The target was the C-terminal domain-containing protein of the heat-inducible transcription repressor HrcA type, from a Patescibacteria bacterium. Its site spanned a helix rich in charged residues, an exposed β-strand and short helices bearing hydrophobic side chains. The binder was a 73-residue minibinder. All structures and outcomes here were computed, and no binding was measured.

Target: MKDRKNALLSAIINEHIETGNTVASKTIVDNHDFKLSPATIRNEMVCLEKEGYIYQPHTSAGRIPTEKGWKLFIDNFIKDIDISDKHKSVFDEILKEQDLSKEMVVKKVARGLAELSKDAVFIGFDADDFYYTGLSNLFKQPEFQKLDLVCHISEVVDHLDEAINEMFEEIIESDEARIMIGKDNPFGKECSSIIASYQIDNDRKGVFGLLGPMRMDYENNLALVNYIKKLFINE

Starting binder, the first baseline: MSYKREFRDGNSILIMDPKVLPSDDPDKKRLVVKLSEYYYNEETGKFESSNDSVVMTFEVTEEELDEFLRRLQ

Structure prediction before any mutation:
């Protein structure tokens, strides 16, 4: 019962991540092999909805995950994976470059992270020293293609600074990346972020993270974040 | 006309290139915005492209268009 329900939620979430669309029961039947009748899958989806894991955004639409659904998925189904050797070499080659300041290395790593994750990236060196890159990646996502957002991008960045500063001490005290979804995300209810600390030098920690849509690729992005933390630890 | 939006300390620059086209809706215009991101490469002393450009298209009223252009100035 729980295993079947959780597997169905995972399938719905993975379809939504891949397509960005609402998910119909037919899509689950066609693309996933549950060995269940379409009627049974539909009934299980009704149960997930009643329990608050998925919802119908409008009449005649399929289902998308709620914040509760995303939290369950992240807590139970994302795997601790390693990034590919190709992705590792992107970052490892930056650390091999000679005559780069620490700040230049960190900015190059941030730009690499933005390229590989397809999300926006921020890095905080301290309370008033933030670097942003990959902001254009947000506008490639339908969730962020809003005229109002384009007009006010400077104010959005100012709000990001404030939000990161409010969390700065909490984040640098933790050894683990923090995933913040929807209403828990200080950057906005339609957003998700993965935020972590990194070792700037022996005496200082900084903060870095990803910002993207709620349907971000949490498994691969968390793997990237964890690899970057490892690059800087005791180095 | 291109509009430059610098985010922080000259490290990244967003350039927005708006173009206004006719819409199928006579009460609206088609606003096409090409957005490009550049960073300053301290090693070369030049600005370099961060990503491929993004092209966004909006269907806007005259009032929305006027507000958009006003804010970009």
């Amino acid at each position: 019962m729980k295993d079947r329900k959780n597997a169905l939620l995972s399938a719905i979430i993975n379809e939504h991540i891949e397509t960005g669309n609402t998910v119909a029961s037919k899509t689950i039947v066609d693309n996933h092999d549950f060995k269940l009748s379409p009627a049974t899958i539909r009934n299980e989806m009704v149960c997930l909805e009643k329990e608050g894991y998925i919802y119908q955004p409008h009449t005649s639409a399929g289902r998308i995950p709620t914040e509760k659904g995303w939290k369950l998925f992240i807590d139970n189904f994302i795997k601790d994976i390693d990034i590919s050797d190709k992705h590792k070499s992107v970052f490892d080659e930056i650390l091999k470059e000679q005559d780069l300041s620490k700040e230049m290395v960190v900015k190059k790593v941030a730009r690499g992270l933005a390229e590989l994750s397809k999300d926006a990236v921020f890095i905080g060196f301290d309370a008033d020293d933030f670097y942003y890159t990959g902001l254009s990646n947000l506008f490639k996502q339908p969730e962020f293609q809003k005229l109002d957002l384009v007009c006010h991008i400077s104010e959005v960045v100012d709000h990001l600074d404030e939000a990161i500063n409010e969390m700065f001490e909490e984040i640098i005290e933790s050894d683990e990346a923090r995933i913040m979804i929807g209403k828990d995300n200080p950057f906005g209810k339609e957003c998700s972020s993965i935020i972590a600390s990194y070792q700037i030098d022996n005496d200082r920690k900084g903060v870095f993270g990803l910002l993207g849509p709620m349907r971000m690729d949490y498994e691969n992005n968390l793997a990237l974040v964890n690899y970057i933390k490892k690059l800087f630890i005791n180095e | 006309m291109s509009y430059k939006r610098e985010f922080r300390d000259g490290n990244s620059i967003l350039i927005m290139d708006p173009k206004v086209l006719p819409s199928d809706d006579p009460d609206k215009k088609r606003l096409v915005v090409k957005l490009s991101e550049y960073y300053y490469n301290e090693e070369t002393g030049k600005f370099e492209s961060s990503n491929d450009s993004v092209v966004m298209t909006f269907e806007v009223t005259e009032e929305e268009l006027d507000e958009f252009l006003r804010r970009l100035q």

## Variant 1: position 37

Binder Glu37 was changed to Gln. The glutamate had hydrogen-bonded to the target backbone at Gly134, Leu135 and Ser136, and to the Ser136 side chain. The substitution was predicted to impair binding. Gln37 made just one backbone hydrogen bond, to target Tyr132. A carboxylate probably suited this run of backbone NH groups better than a neutral amide. The baseline stood.

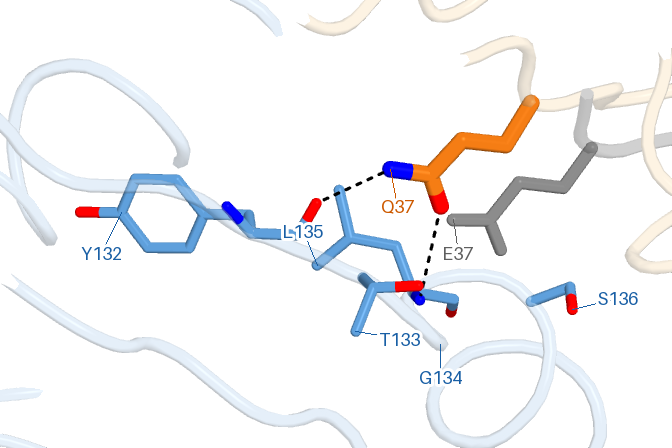
Glu37 to Gln beside target Tyr132 through Ser136, with the old side chain gray, the new one orange and target residues blue. Each close-up shows one of several predicted models, with close polar atoms joined by dashes; the text counts only contacts that most of the models share.

## Variant 2: positions 7, 11 and 52

The substitutions were Phe7 to Leu, Asn11 to His and Asp52 to Phe. On the target, Phe7 had packed against Leu135 and Val157, Asn11 had contacted Lys107 and Tyr131, and Asp52 had grazed Lys140. This variant was expected to be a stronger binder and became the baseline.

Phe52 lay against target Ala114, Glu115, Gly134 and Asn137. His11 kept the asparagine's contacts and added packing on Lys107, while Leu7 retained only Leu135. The ring at 52 plausibly helped by covering more surface, though no substitution was isolated.

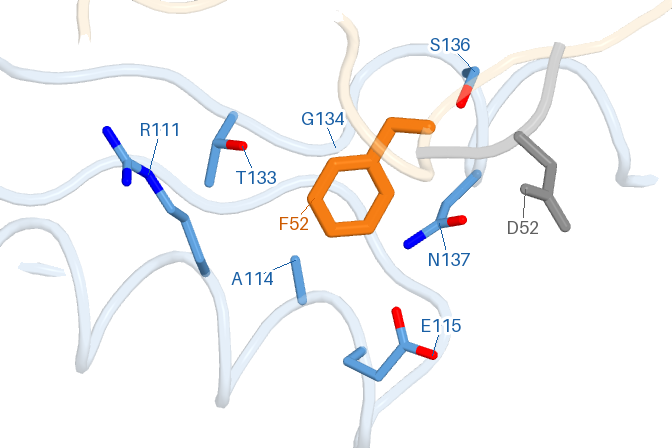
Asp52 to Phe near target Ala114, Glu115, Gly134 and Asn137, with the old binder laid onto the new pose.

## Variant 3: positions 5, 58 and 64

Arg5 went to Met, Phe58 to Tyr and Glu64 to Phe. Arg5 had paired with target Asp158, Phe58 had rested on Gln145, Lys146, Leu147 and Val150, and Glu64 had brushed Leu147. Together they were predicted to weaken binding greatly, and were dropped.

Met5 and Phe64 found hydrophobic partners, but the salt bridge disappeared and Tyr58 held only Lys146 and Leu147. Binder Met16 also lost target Val150 and Ile153. Disturbed packing around Val150 may have outweighed the gains.

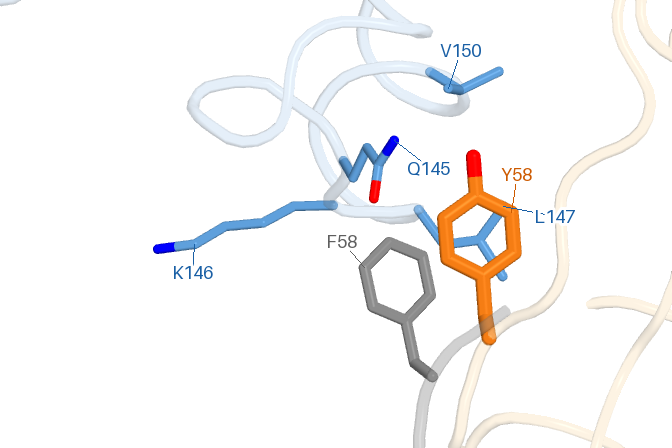
Phe58 to Tyr beside target Gln145, Lys146, Leu147 and Val150.

## Variant 4: positions 12, 35 and 54

This variant combined Ser12 to Gly, Leu35 to His and Val54 to Arg. Ser12 had lightly touched target Tyr131 and Tyr132. Leu35 had packed on Phe139 and Ile153, and Val54 on Ser136, Phe139 and Lys140. A much weaker binder was expected, and the baseline stayed.

The complex could not be modelled with confidence. Polar groups against target Phe139, a positive charge near Lys140 and a strand loosened by glycine were all possible causes.

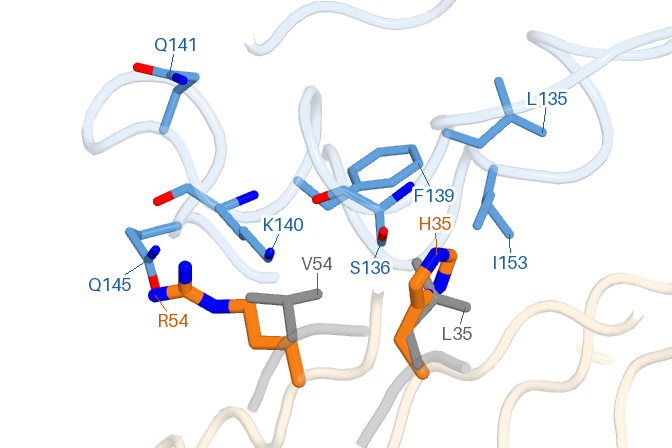
Val54 to Arg and Leu35 to His near target Ser136, Phe139, Lys140 and Ile153.

## Variant 5: position 10

Gly10, a binder loop residue that barely reached target Lys107, was changed to Arg. This was predicted to strengthen binding, and the variant became the baseline. Arg10 formed salt bridges with target Glu103 and Asp129. Its long, positive side chain apparently reached an acidic pair that glycine could not engage.

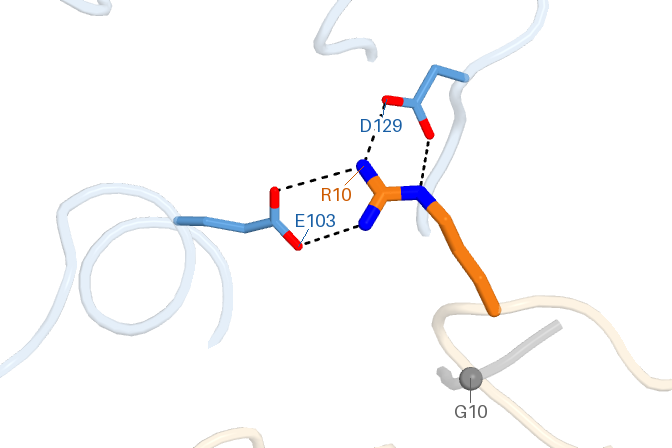
Gly10 to Arg with target Glu103 and Asp129.

## Variant 6: position 37

Binder Glu37, by now hydrogen-bonded to target Thr133 and the Gly134 backbone, was shortened to Asp. The variant was expected to be a weaker binder and was set aside. Asp37 kept the same contacts, although binder Phe52 lost target Asn137. The contacts offered no clear explanation.

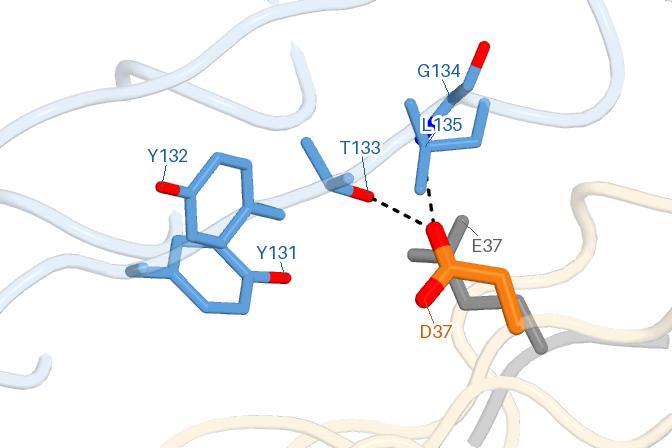
Glu37 to Asp beside target Tyr131 through Leu135.

## Variant 7: position 5

Binder Arg5, which had no stable target contact in this baseline, was replaced by Lys. Predicted binding was essentially unchanged, and the baseline remained. Lys5 found no partner either, consistent with a conservative swap at the margin of the interface.

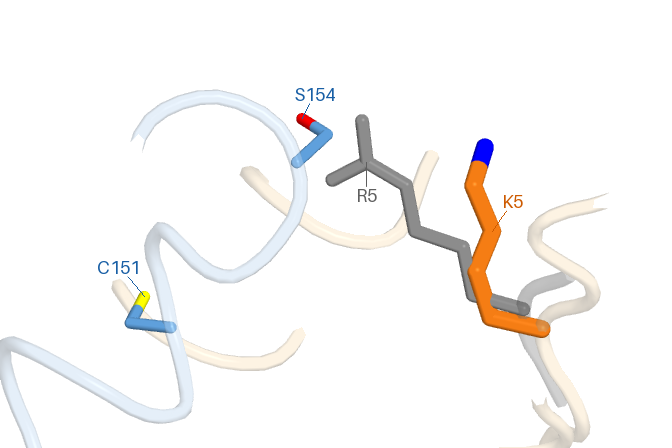
Arg5 to Lys, with target Cys151 and Ser154.

## Variant 8: positions 9, 37 and 50

Asp9 to Asn and Ser50 to Asp accompanied Glu37 to Asp. Asp9 had grazed target Phe130, Glu37 had bonded to Thr133 and Gly134, and Ser50 had lacked a lasting partner. The set was predicted to leave binding about the same and was not adopted.

Asn9 bonded to the target's Phe130 backbone, and Asp37 to its backbone from Gly134 to Ser136. Asp50 made a salt bridge with Arg111 and hydrogen bonds to Tyr131 and Thr133. These additions may have offset the cost seen with Asp37 alone.

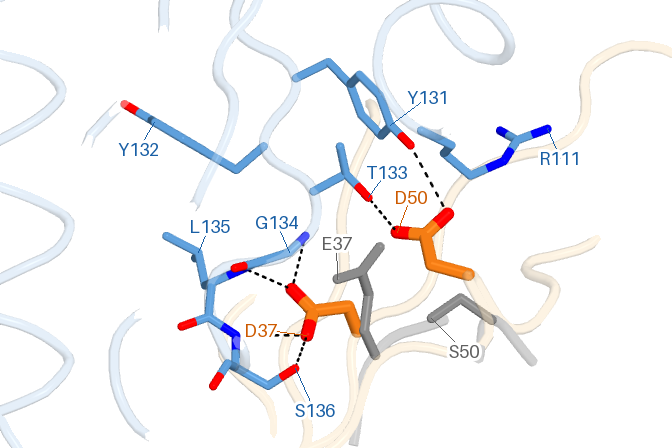
Glu37 to Asp and Ser50 to Asp near target Arg111 and Tyr131 through Ser136.

## Variant 9: position 42

Binder Glu42 was changed to Lys. It had hydrogen-bonded to target Ser101 and packed on Met104, close to the like charge of Glu103. The charge reversal was predicted to impair binding and was not kept. Lys42 only skimmed Glu103, so losing the other two contacts probably cost more than relieving the repulsion gained.

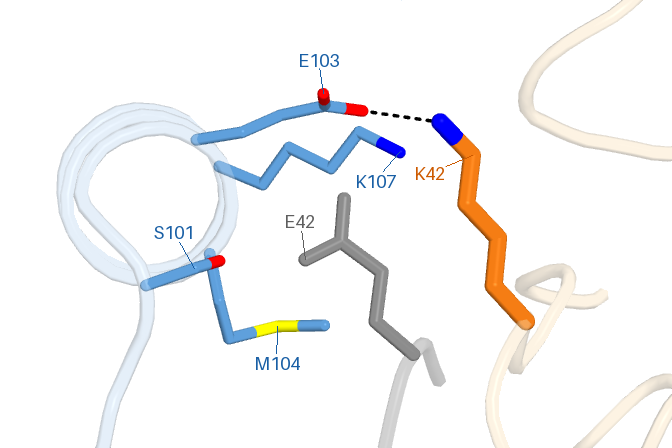
Glu42 to Lys near target Ser101, Glu103, Met104 and Lys107.

## Variant 10: positions 43, 53 and 56

The substitutions were Glu43 to Val, Ser53 to Leu and Met56 to Leu. Glu43 had leaned on target Leu100 and Met104, the Ser53 backbone had bonded to Ser136, and Met56 had packed on Phe139, Gln145 and Val150. They were predicted to weaken binding, so the baseline held.

Leu53 preserved the backbone bond, but Val43 scarcely touched its partners and Leu56 lost Val150. The shorter, branched side chains at 43 and 56 seemed to lack reach.

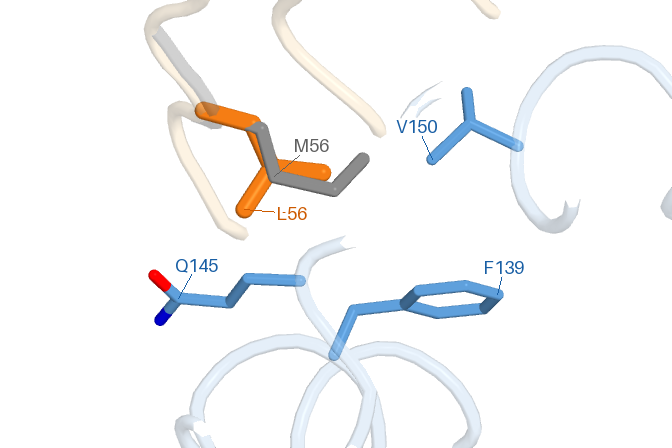
Met56 to Leu with target Phe139, Gln145 and Val150.

## Variant 11: positions 16, 52 and 71

Met16 went to Arg, Phe52 to Tyr and Arg71 to Tyr. Met16 had touched target Val150, and Phe52 had covered Arg111, Ala114, Glu115, Gly134 and Asn137. Arg71 had paired with Asp148, packed on Cys151 and hydrogen-bonded to His152. The variant was expected to be a far weaker binder and was discarded.

Arg16 had no stable contact, and Tyr71 kept only Cys151. Tyr52 bonded to the target backbone at Arg111 and Glu115 but lost Asn137. Binder Arg10 also lost both salt bridges, so the damage was probably spread across the interface.

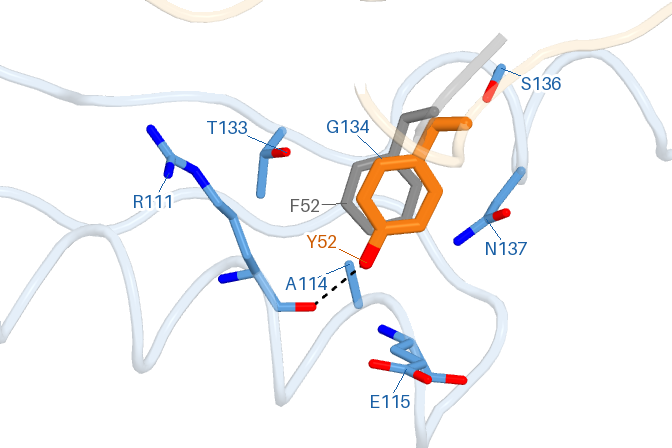
Phe52 to Tyr near target Arg111, Ala114, Glu115, Gly134 and Asn137.

## Variant 12: positions 5, 35 and 52

Arg5 to Lys was combined with Leu35 to Val and Phe52 to Ala. Arg5 had been free, Leu35 had packed on target Phe139 and Ile153, and Phe52 had occupied the patch around Ala114. The combination was predicted to impair binding severely and went no further.

Val35 hardly reached Phe139, and neither Ala52 nor Lys5 held a contact. Since Lys5 alone had been neutral, lost hydrophobic bulk at 35, 52 or both was the likely cause.

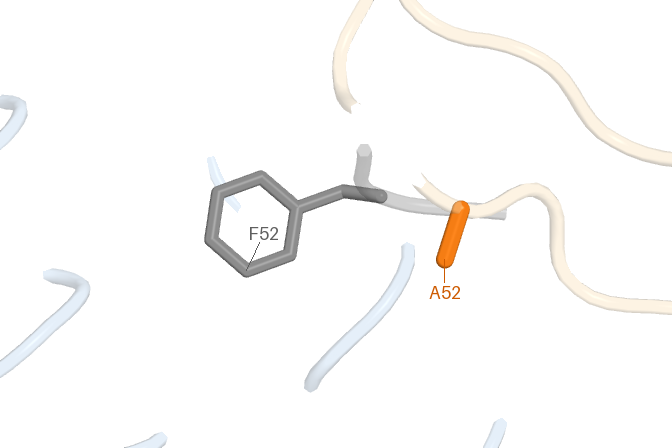
Phe52 to Ala, with the old binder laid onto the new pose and no target residue close enough to draw.

## Variant 13: positions 42, 52 and 68

This variant carried Glu42 to Lys, Phe52 to Tyr and Phe68 to Tyr. Glu42 had contacted target Ser101 and Met104, Phe52 the Ala114 patch, and Phe68 Leu147 and Cys151. It was expected to be a weaker binder, leaving the baseline in place.

Lys42 made only glancing contacts, Tyr52 again bonded to the target backbone, and Tyr68 kept both partners. Lys42 had been unfavorable alone and might have accounted for the result, so the tyrosines' effects remained uncertain.

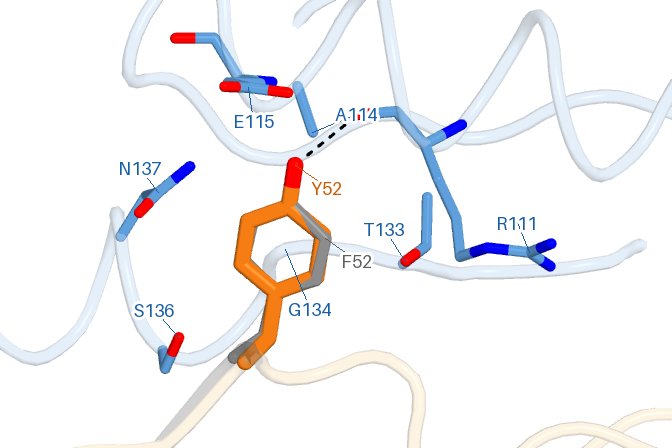
Phe52 to Tyr beside target Arg111, Ala114, Glu115 and Gly134.

## Variant 14: positions 37, 43 and 56

Glu37 was changed to Arg, Glu43 to Asp and Met56 to Phe. Glu37 had bonded to target Thr133 and Gly134, Glu43 had touched Leu100 and Met104, and Met56 had contacted Phe139, Gln145 and Val150. These were predicted to weaken binding sharply and were not retained.

No reliable pose emerged. Arginine could not replace a carboxylate as a hydrogen-bond acceptor, and a rigid ring may have crowded position 56, but neither idea was tested separately.

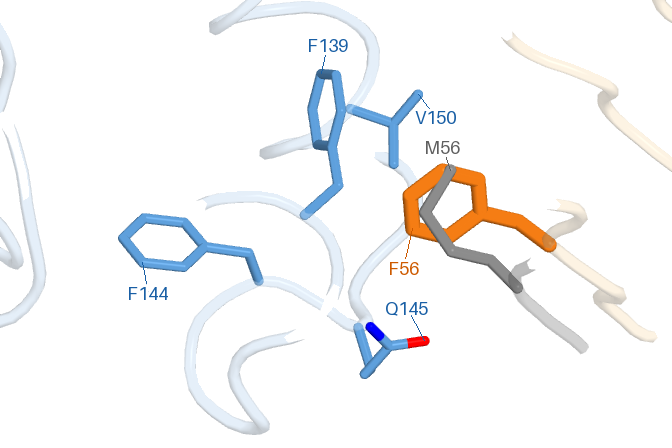
Met56 to Phe near target Phe139, Phe144, Gln145 and Val150.

## Variant 15: positions 5, 41 and 58

The substitutions were Arg5 to Gln, Asn41 to Ser and Phe58 to Gln. Arg5 had lacked a partner, Asn41 had brushed target Met104, and Phe58 had packed on Gln145, Lys146, Leu147 and Val150. A large impairment of binding was predicted, and the baseline stood.

Gln5 and Ser41 made no stable contacts. Gln58 gained a backbone hydrogen bond to Leu147 but packed on that residue alone. Losing the ring's broad coverage was the likeliest cause.

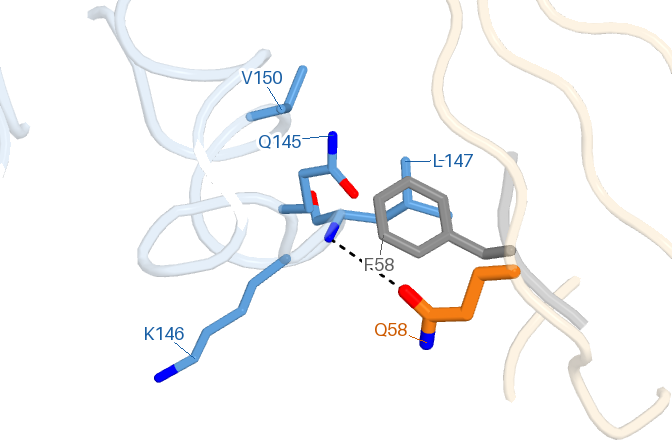
Phe58 to Gln beside target Gln145, Lys146, Leu147 and Val150.

## What the predictions favored

The best design was variant 5, carrying Phe7 to Leu, Gly10 to Arg, Asn11 to His and Asp52 to Phe. It had a confidently modelled interface and was expected to be a much stronger binder than the starting design.

Final binder: MSYKRELRDRHSILIMDPKVLPSDDPDKKRLVVKLSEYYYNEETGKFESSNFSVVMTFEVTEEELDEFLRRLQ

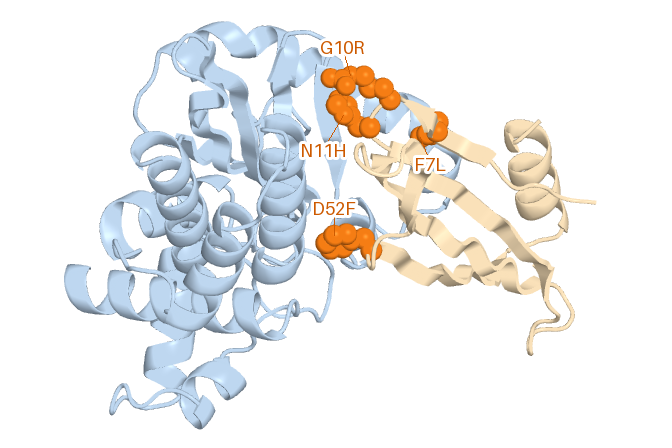
The final complex, with the target pale blue, the binder pale orange and side chains that differ from the start as orange spheres.

The predictions favored a broad hydrophobic face on the binder. Leu7, Met16, Leu35, Val54, Met56, Phe58 and Phe68 covered the target surface formed by Phe139, Leu147, Val150, Cys151 and Ile153, while Phe52 filled the patch by Ala114. Variants that shrank these side chains or made them more polar generally fared worse, although most of that evidence came from combined substitutions.

Single substitutions gave the clearest support to three charged binder residues: Arg10 for target Glu103 and Asp129, Glu37 for Thr133 and the neighboring backbone, and Glu42 for Ser101 and Met104. Binder His11 against target Lys107 and Tyr131, and Arg71 against Asp148 and His152, added further contacts. The predictions argued against neutralizing Glu37 or shortening it on its own, reversing the charge at 42, and trading extensive packing for an isolated hydrogen bond.